The binder covered a surface of a PaaI family thioesterase made of short helices and loops near the N-terminus, a strand with both charged and aromatic side chains, and the end of a later helix with its adjoining loop. All structures here were predicted, and each binding outcome was computed from the modelled interface rather than measured.

Target sequence: MTTDVLADHPEGTLLHTMGHRRTIRFDEETGHVLLEFEAKASQCHSGNIVQGGFVTGWIDSAMAHAIIAKTGGTLIPLSLDIKIAFYAAAHPGIVRAEGWIERLGKRTAFVEGQLTDVDGTIIAKGMSTVRLVPAPDQRP

Starting minibinder, 78 residues: SKRYYLRAALHQIEGYDVSPDLMAKIIALLRKIANSDDKDEMRRYAEQIIDLLRTEAGLSEEELVYLRFVFRRAVRAA

Structure prediction before any mutation:
């Protein structure tokens, strides 16, 4: 039986696992990105509120993609820290994670991001210091 | 791997919510990329997908930048 390479698979990409729907902005000149995710009920604790770890993970994904966009994927960020300030509760539905570069050095970068809902409400803001390492050849 | 990036491209394209007829054309081109061992041929098919999305779905270049990046990675991985 030949498996169709384009068939839907339960083990999609990491972004798919996080609920990624699409990348709306991916600015290769500035490193400014905007990713869209679906927050699911399965990611909530009591009260239909998304657990803060997922909020953090969405913002972290956007901050990492800022580096990927700016460097053409030649460098990957390894997070040294992640700080998140939570402004509002997140609920199931569409959320958008924005990421951008505050400062880009040779071996270290400072990235920032935020999460908003479809109404533009700021759910959380984040910042991270990342180590920049060469991407593995021919590997995701 | 090429397969990884082609699945990522399909996910992105599904997020554009294009018509079923357009999606069928795109899937056929994705299969041609998957079955090709010629990087120039793969680039030509990828550009056909981009052209279809621009002309038939009205997507802007900004909306297509990430998909172009994913196709470049698929070609590099081949």
């Amino acid at each position: 039986m030949t498996t169709d390479v384009l068939a839907d698979h339960p083990e999609g990409t990491l972004l798919h696992t996080m609920g990624h729907r699409r990348t709306i902005r991916f600015d290769e000149e500035t490193g400014h990105v905007l990713l869209e995710f679906e927050a699911k009920a399965s990611q909530c604790h009591s009260g239909n509120i998304v657990q803060g770890g997922f909020v953090t993970g969405w913002i972290d994904s956007a901050m990492a993609h800022a580096i990927i966009a700016k460097t053409g994927g030649t460098l990957i960020p390894l997070s040294l820290d992640i700080k998140i300030a939570f402004y509002a509760a997140a609920h199931p539905g569409i959320v958008r994670a924005e990421g951008w570069i505050e400062r880009l050095g040779k071996r270290t970068a400072f990235v920032e991001g935020q999460l908003t809902d479809v109404d533009g409400t700021i759910i959380a803001k984040g910042m991270s210091t990342v180590r920049l390492v060469p991407a593995p050849d021919q590997r995701p | 791997s090429k397969r990884y990036y082609l699945r990522a491209a399909l996910h992105q394209i599904e997020g554009y919510d294009v018509s079923p007829d357009l999606m069928a054309k795109i899937i056929a081109l994705l299969r041609k990329i998957a079955n090709s061992d010629d990087k120039d041929e793969m680039r030509r098919y990828a550009e056909q997908i981009i052209d279809l999305l621009r002309t038939e779905a009205g997507l802007s270049e900004e909306e297509l930048v990430y998909l172009r990046f994913v196709f470049r990675r698929a070609v590099r991985a081949a």

At the start, binder helix 1 lay against target His9, His16, Arg22 and Thr23, while helix 2 met target Asp4 and Leu6. In helix 4, binder Val65, Tyr66 and Phe69 gathered around target Phe26. Salt bridges flanked this cluster, from binder Glu62 to target Arg25 and from binder Arg72 to target Glu28. Each variant was made from, and compared with, the best design so far, called the current lead.

## Variant 1: L59Y and Y66F

The swaps L59Y, in a loop, and Y66F, in helix 4, left predicted binding about the same. Binder position 59 had no steady contact with either side chain. Binder Phe66 rested against target Thr23 and Phe26 just as tyrosine had, suggesting that the ring supplied this packing without needing a hydroxyl. The starting design remained the current lead.

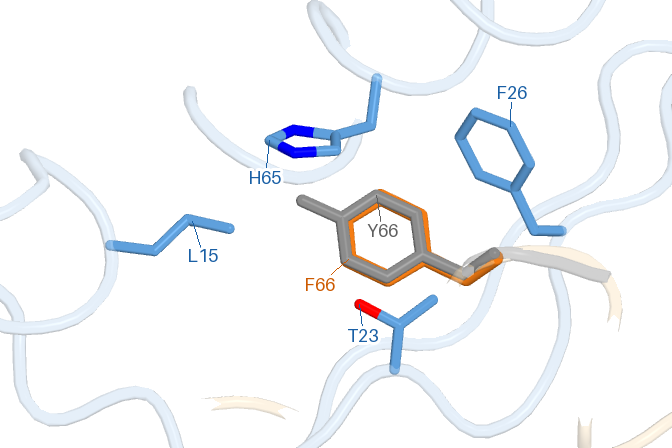
Y66F is shown with target Leu15, Thr23, Phe26 and His65, with the old side chain gray, the new one orange and target residues blue. Each close-up shows one of several predicted models, with close polar atoms joined by dashes; a bond that most other predictions lack is treated as absent in the text.

## Variant 2: L6F and E62V

Combining L6F in helix 1 with E62V in helix 4 was predicted to weaken binding, and both were dropped. Binder Leu6 had made no steady contact, whereas Glu62 had paired with target Arg25. The variant could not be placed reliably on the target, so its contacts were unknown. Removing a negative charge beside an arginine was a plausible cost, but L6F could also have contributed.

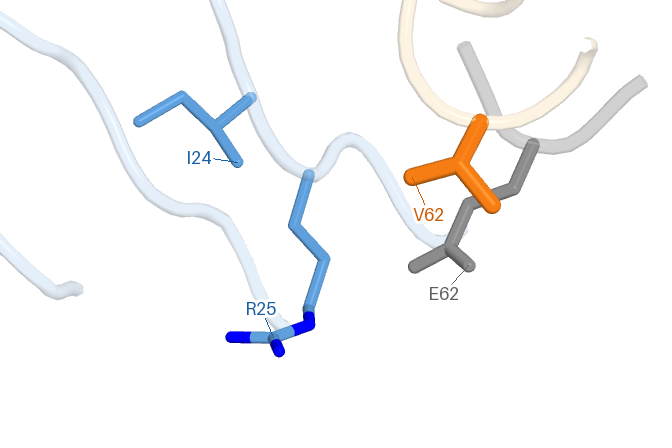
E62V is shown with target Ile24 and Arg25.

## Variant 3: I27V

With I27V in helix 2, the modelled interaction was essentially unchanged. Binder Ile27 had packed against target Leu6, and valine, one carbon smaller, only grazed it. Close packing at this spot apparently mattered little, and the swap was not kept.

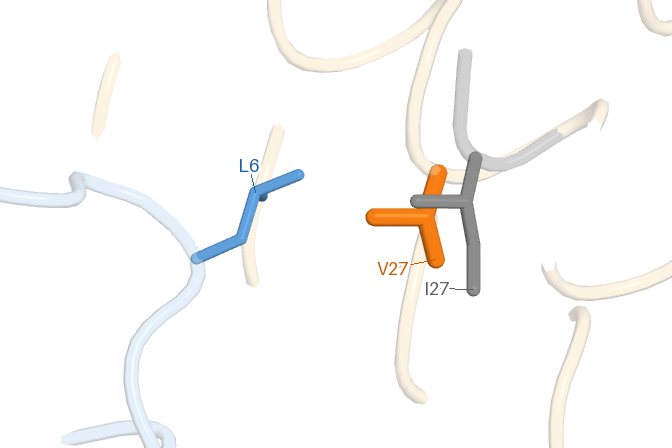
I27V is shown with target Leu6.

## Variant 4: Y4H and A77L

Y4H in helix 1 and A77L in helix 4 together came out level with the current lead in the prediction. Binder Tyr4 had brushed target Thr13, and histidine lost that light touch. Binder Ala77 had just reached target Gln138, while the larger leucine lay against Asp137. Binder Ala34 also gained contact with target Val5. These small exchanges brought no net benefit, and neither swap was retained.

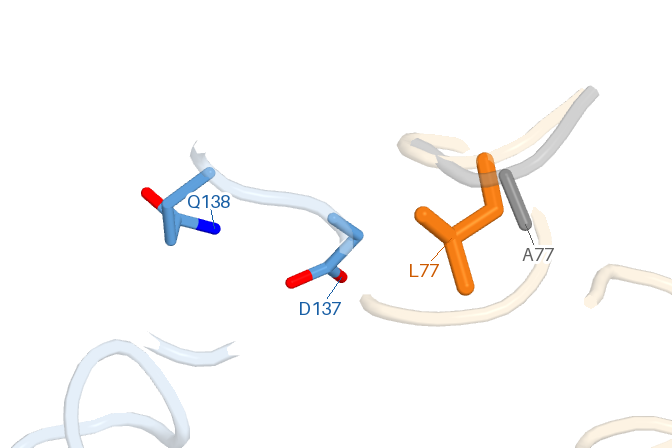
A77L is shown with target Asp137 and Gln138.

## Variant 5: E62D and R73Q

Predicted binding held steady with E62D and R73Q, both in helix 4, so the current lead stayed. The shorter binder Asp62 lost the salt bridge to target Arg25. Binder Arg73 had hydrogen-bonded to the backbone of target Gly73, whereas glutamine only skimmed Gly72. Elsewhere, binder Ala34 gained packing with target Val5, and binder Gln12 lost its packing with target Thr23.

Neither lost polar link seemed essential. Since aspartate is still acidic, negative charge near target Arg25 may have mattered more than the bridge itself.

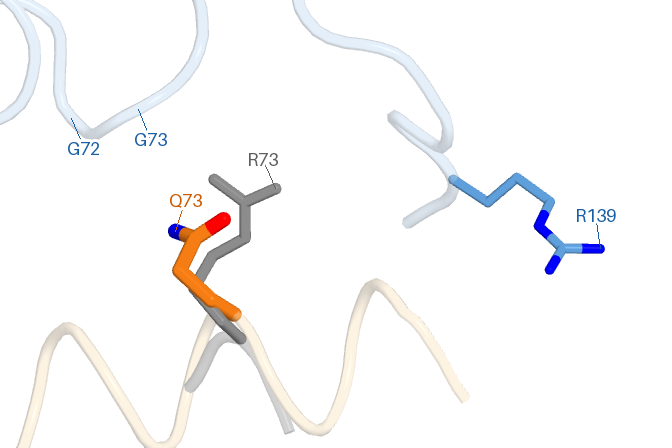
R73Q is shown with target Gly72, Gly73 and Arg139.

## Variant 6: A77L

On its own, A77L made no appreciable difference to predicted binding and was set aside. Near the end of helix 4, leucine again replaced a faint touch on target Gln138 with packing against Asp137, and binder Arg76 gained a hydrogen bond to target Gln138. Such polar neighbours probably offered a hydrophobic side chain little reward.

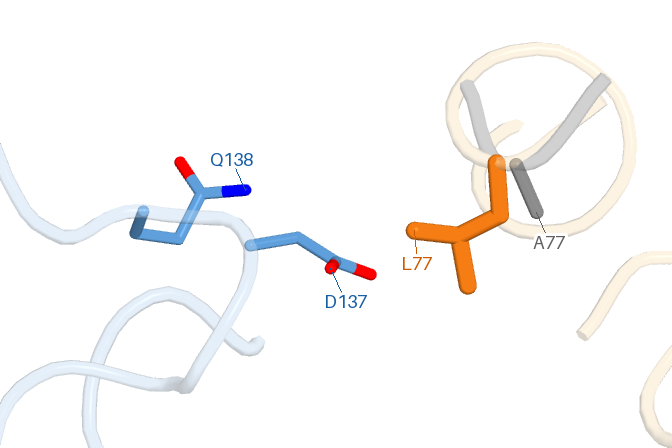
A77L is shown beside target Asp137 and Gln138.

## Variant 7: L30W

L30W, in helix 2, was predicted to strengthen binding, and this variant became the current lead. The contacts did not explain why. Binder Leu30 had rested on target Leu6, yet tryptophan found no steady partner in this model, and the salt bridge from binder Arg31 to target Asp4 disappeared. As the only swap, L30W nevertheless earned the credit.

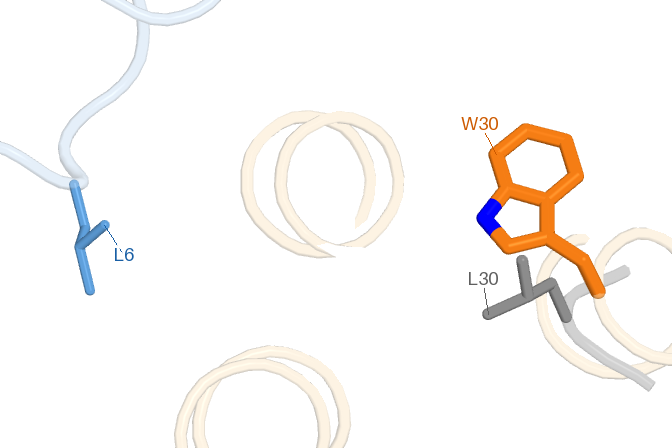
L30W is shown with target Leu6.

## Variant 8: R76L

The modelled interaction was neither stronger nor weaker after R76L in helix 4. Binder Arg76 had lightly touched target Asp137 and Gln138, and leucine kept only a glancing contact with Gln138. A salt bridge also appeared between binder Glu63 and target Arg22. Position 76 seemed peripheral, and the swap was not carried forward.

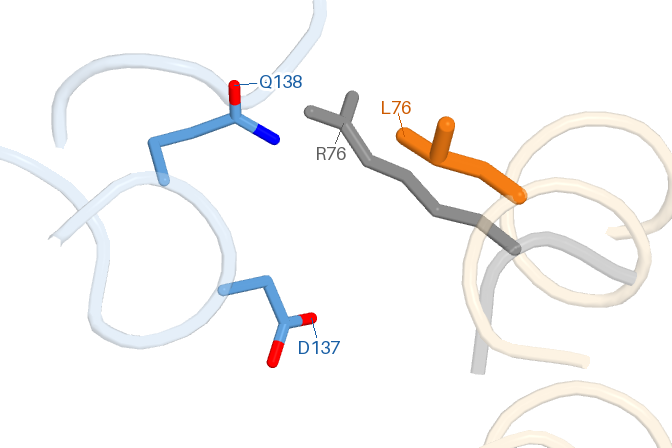
R76L is shown with target Asp137 and Gln138.

## Variant 9: Y4I and Y66S

Y4I in helix 1 with Y66S in helix 4 came out far behind in the prediction, and the pair was discarded. In the current lead, binder Tyr4 lay against target Thr13, and binder Tyr66 against target Thr23 and Phe26. The variant had no dependable bound arrangement. Small, polar serine could hardly replace a ring beside Phe26, which offered a likely explanation, although the two swaps were not separated.

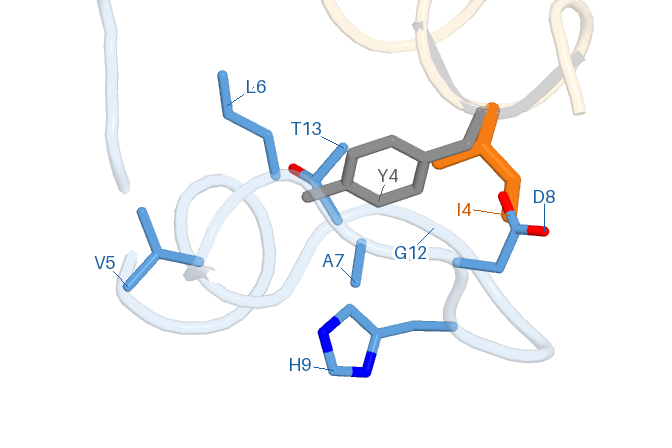
Y4I is shown with the variant laid onto the earlier design's pose, near target residues including Leu6, His9, Gly12 and Thr13.

## Variant 10: Y4I and E62K

The modelled interaction got weaker when Y4I was paired with E62K, and neither was kept. Binder Ile4 scarcely reached target Thr13, where tyrosine had packed. Binder Lys62 lost the bridge to target Arg25 and brought a like charge near it. New hydrogen bonds and packing between binder His11 and target His20 did not compensate. Either swap could have been responsible, and the milder loss than in variant 9 suggested that Y66S had been costly there.

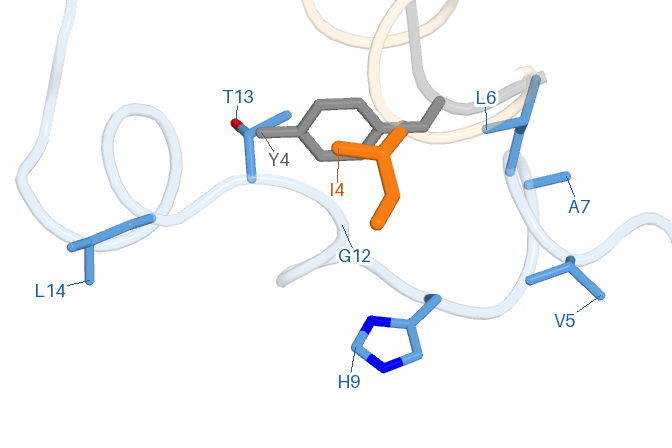
Y4I is shown among target residues including Leu6, His9, Thr13 and Leu14.

## Variant 11: V65I and R72L

Two helix 4 swaps, V65I and R72L, were together predicted to weaken binding and were dropped. Binder Val65 had contacted target Phe26 and Glu28, but isoleucine kept only Glu28. Uncharged binder Leu72 could not maintain the salt bridge to that glutamate.

The binder also shifted. Its Tyr4 left target Thr13, and its Gln12 lost packing with target Arg22 and a hydrogen bond to the Thr23 backbone. Binder Tyr16 took over those two Gln12 contacts, and binder Glu63 paired with target Arg22. Extra bulk, lost charge pairing or both may have caused the move.

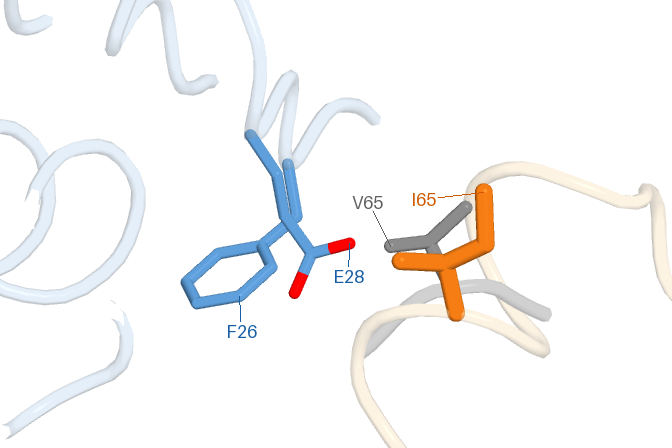
V65I is shown with target Phe26 and Glu28.

## Variant 12: A8E and V65A

A8E in helix 1 and V65A in helix 4 came out ahead in the prediction, joining L30W in the current lead. Binder Ala8 had hardly reached target Thr13, whereas the longer glutamate both packed against it and formed a hydrogen bond. Binder Ala65 gave up valine's packing with target Phe26 and Glu28, keeping a light touch on Phe26.

A carboxylate suits a hydrogen-bond donor such as threonine, so Glu8 was a plausible source of the gain. The smaller Ala65 might also have eased the fit of helix 4.

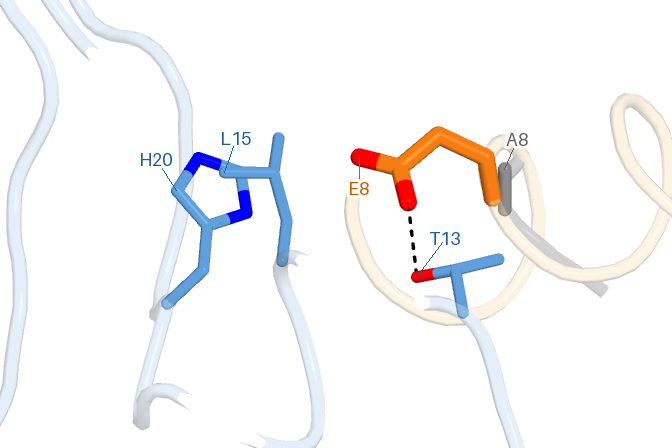
A8E is shown with target Thr13, Leu15 and His20.

## Variant 13: I26V and R73M

With I26V in helix 2 and R73M in helix 4, the modelled interaction got stronger, and both swaps entered the current lead. Binder position 26 had no steady target contact before or after. Binder Arg73, which by then formed a salt bridge with target Asp137, gave way to a methionine that merely brushed target Gly72. These contacts did not account for the gain, and neither swap could be credited alone.

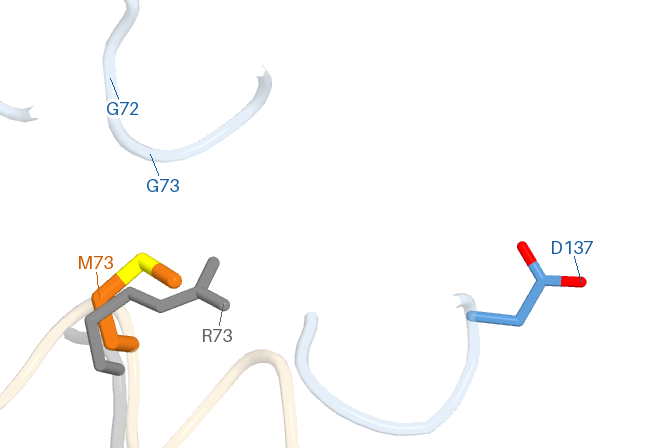
R73M is shown with target Gly72, Gly73 and Asp137.

## Variant 14: Y4H and A34G

Y4H together with A34G, in helix 2, fell behind in the prediction and was not kept. Binder His4 lost tyrosine's packing against target Thr13, and binder Glu8 lost its hydrogen bond to the same residue. Binder position 34 had no steady contact in either form, while binder His11 gained packing and hydrogen bonds with target His20.

Y4H had been tolerated in variant 4, so Tyr4 may have mattered more once it and Glu8 both engaged Thr13. Glycine could also have destabilized helix 2.

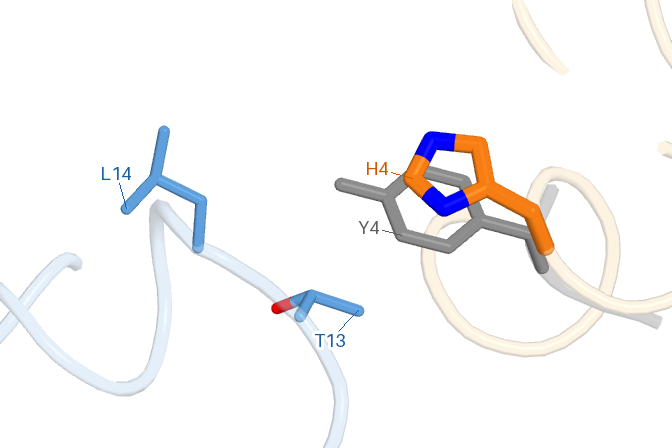
Y4H is shown with target Thr13 and Leu14.

## Variant 15: I27K and W30L

Predicted binding weakened with I27K and W30L in helix 2, leaving the current lead in place. In that lead, binder Ile27 had no steady contact, and Trp30 had settled against target Val5. In the variant, Lys27 and Leu30 both lay against target Leu6, and binder His11 again engaged target His20. Undoing L30W probably contributed, given variant 7, though a charged lysine beside a hydrophobic leucine may also have been unfavorable.

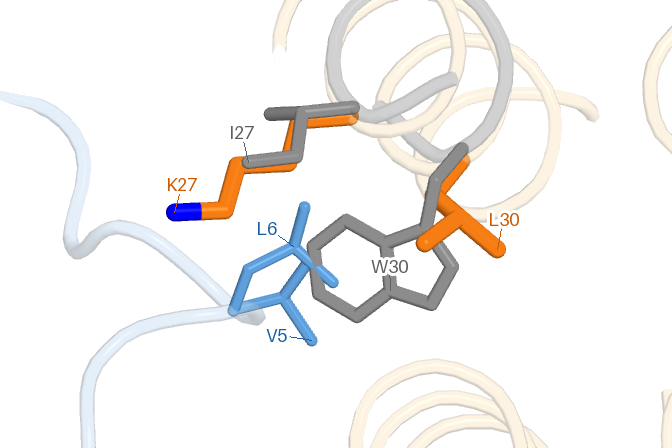
W30L and I27K are shown with target Val5 and Leu6.

## Variant 16: Y4H and W30L

The pairing of Y4H and W30L was predicted to weaken binding and was set aside. Target Thr13 again lost both its packing with binder position 4 and its hydrogen bond with binder Glu8. Binder Leu30 met target Leu6 where tryptophan had met Val5, and binder His11 gained contacts with target His20. The result was consistent with a preference for the two larger aromatic residues, without separating their contributions.

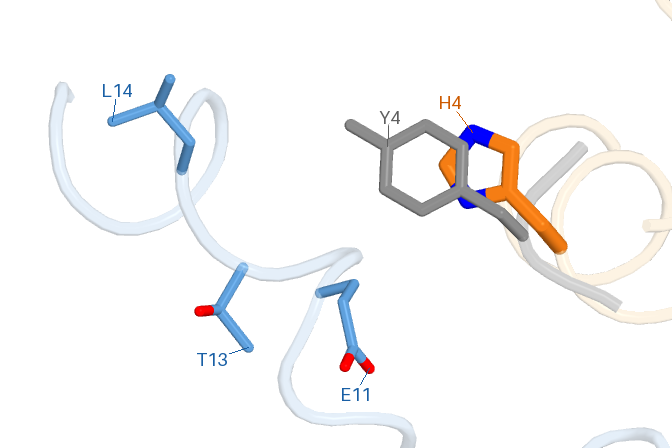
Y4H is shown with target Glu11, Thr13 and Leu14.

## The final design

Variant 13 was the best overall, with predicted binding far stronger than at the start. It carried A8E, I26V, L30W, V65A and R73M, and its interface was modelled with confidence.

Final sequence: SKRYYLREALHQIEGYDVSPDLMAKVIALWRKIANSDDKDEMRRYAEQIIDLLRTEAGLSEEELAYLRFVFRMAVRAA

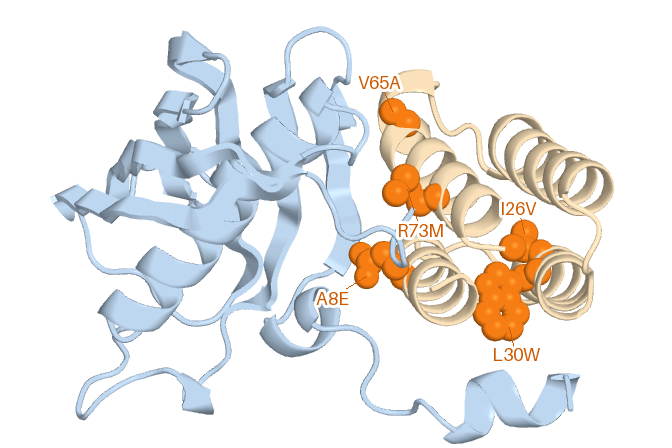
The final complex is shown with the target pale blue, the binder pale orange and the side chains that differ from the start as orange spheres.

## What this target wanted from a binder

The predictions favored aromatic packing around target Phe26. Binder position 66 accepted tyrosine or phenylalanine, and Phe69, never varied, also covered target Ile68, Gly72 and Gly73. Alanine sufficed at binder position 65. Around this cluster, the favored designs kept an acidic side chain at binder position 62 near target Arg25, and binder Arg72 opposite target Glu28.

On helix 1, the predictions favored binder Tyr4 and Glu8 together at target Thr13. Binder Arg7, His11 and Gln12, with loop residue Asp17, added contacts to target His9, His16, Thr23 and Arg21 respectively, though none was tested. On helix 2, tryptophan was preferred to leucine at position 30, the only gain traced to a single swap.

The changes to avoid, all inferred from paired swaps, were serine at binder position 66, valine or lysine at 62, isoleucine at 65 combined with leucine at 72, and replacing Tyr4 once it packed against target Thr13. Extra contacts with target His20 or Asp137 were not enough to improve predicted binding.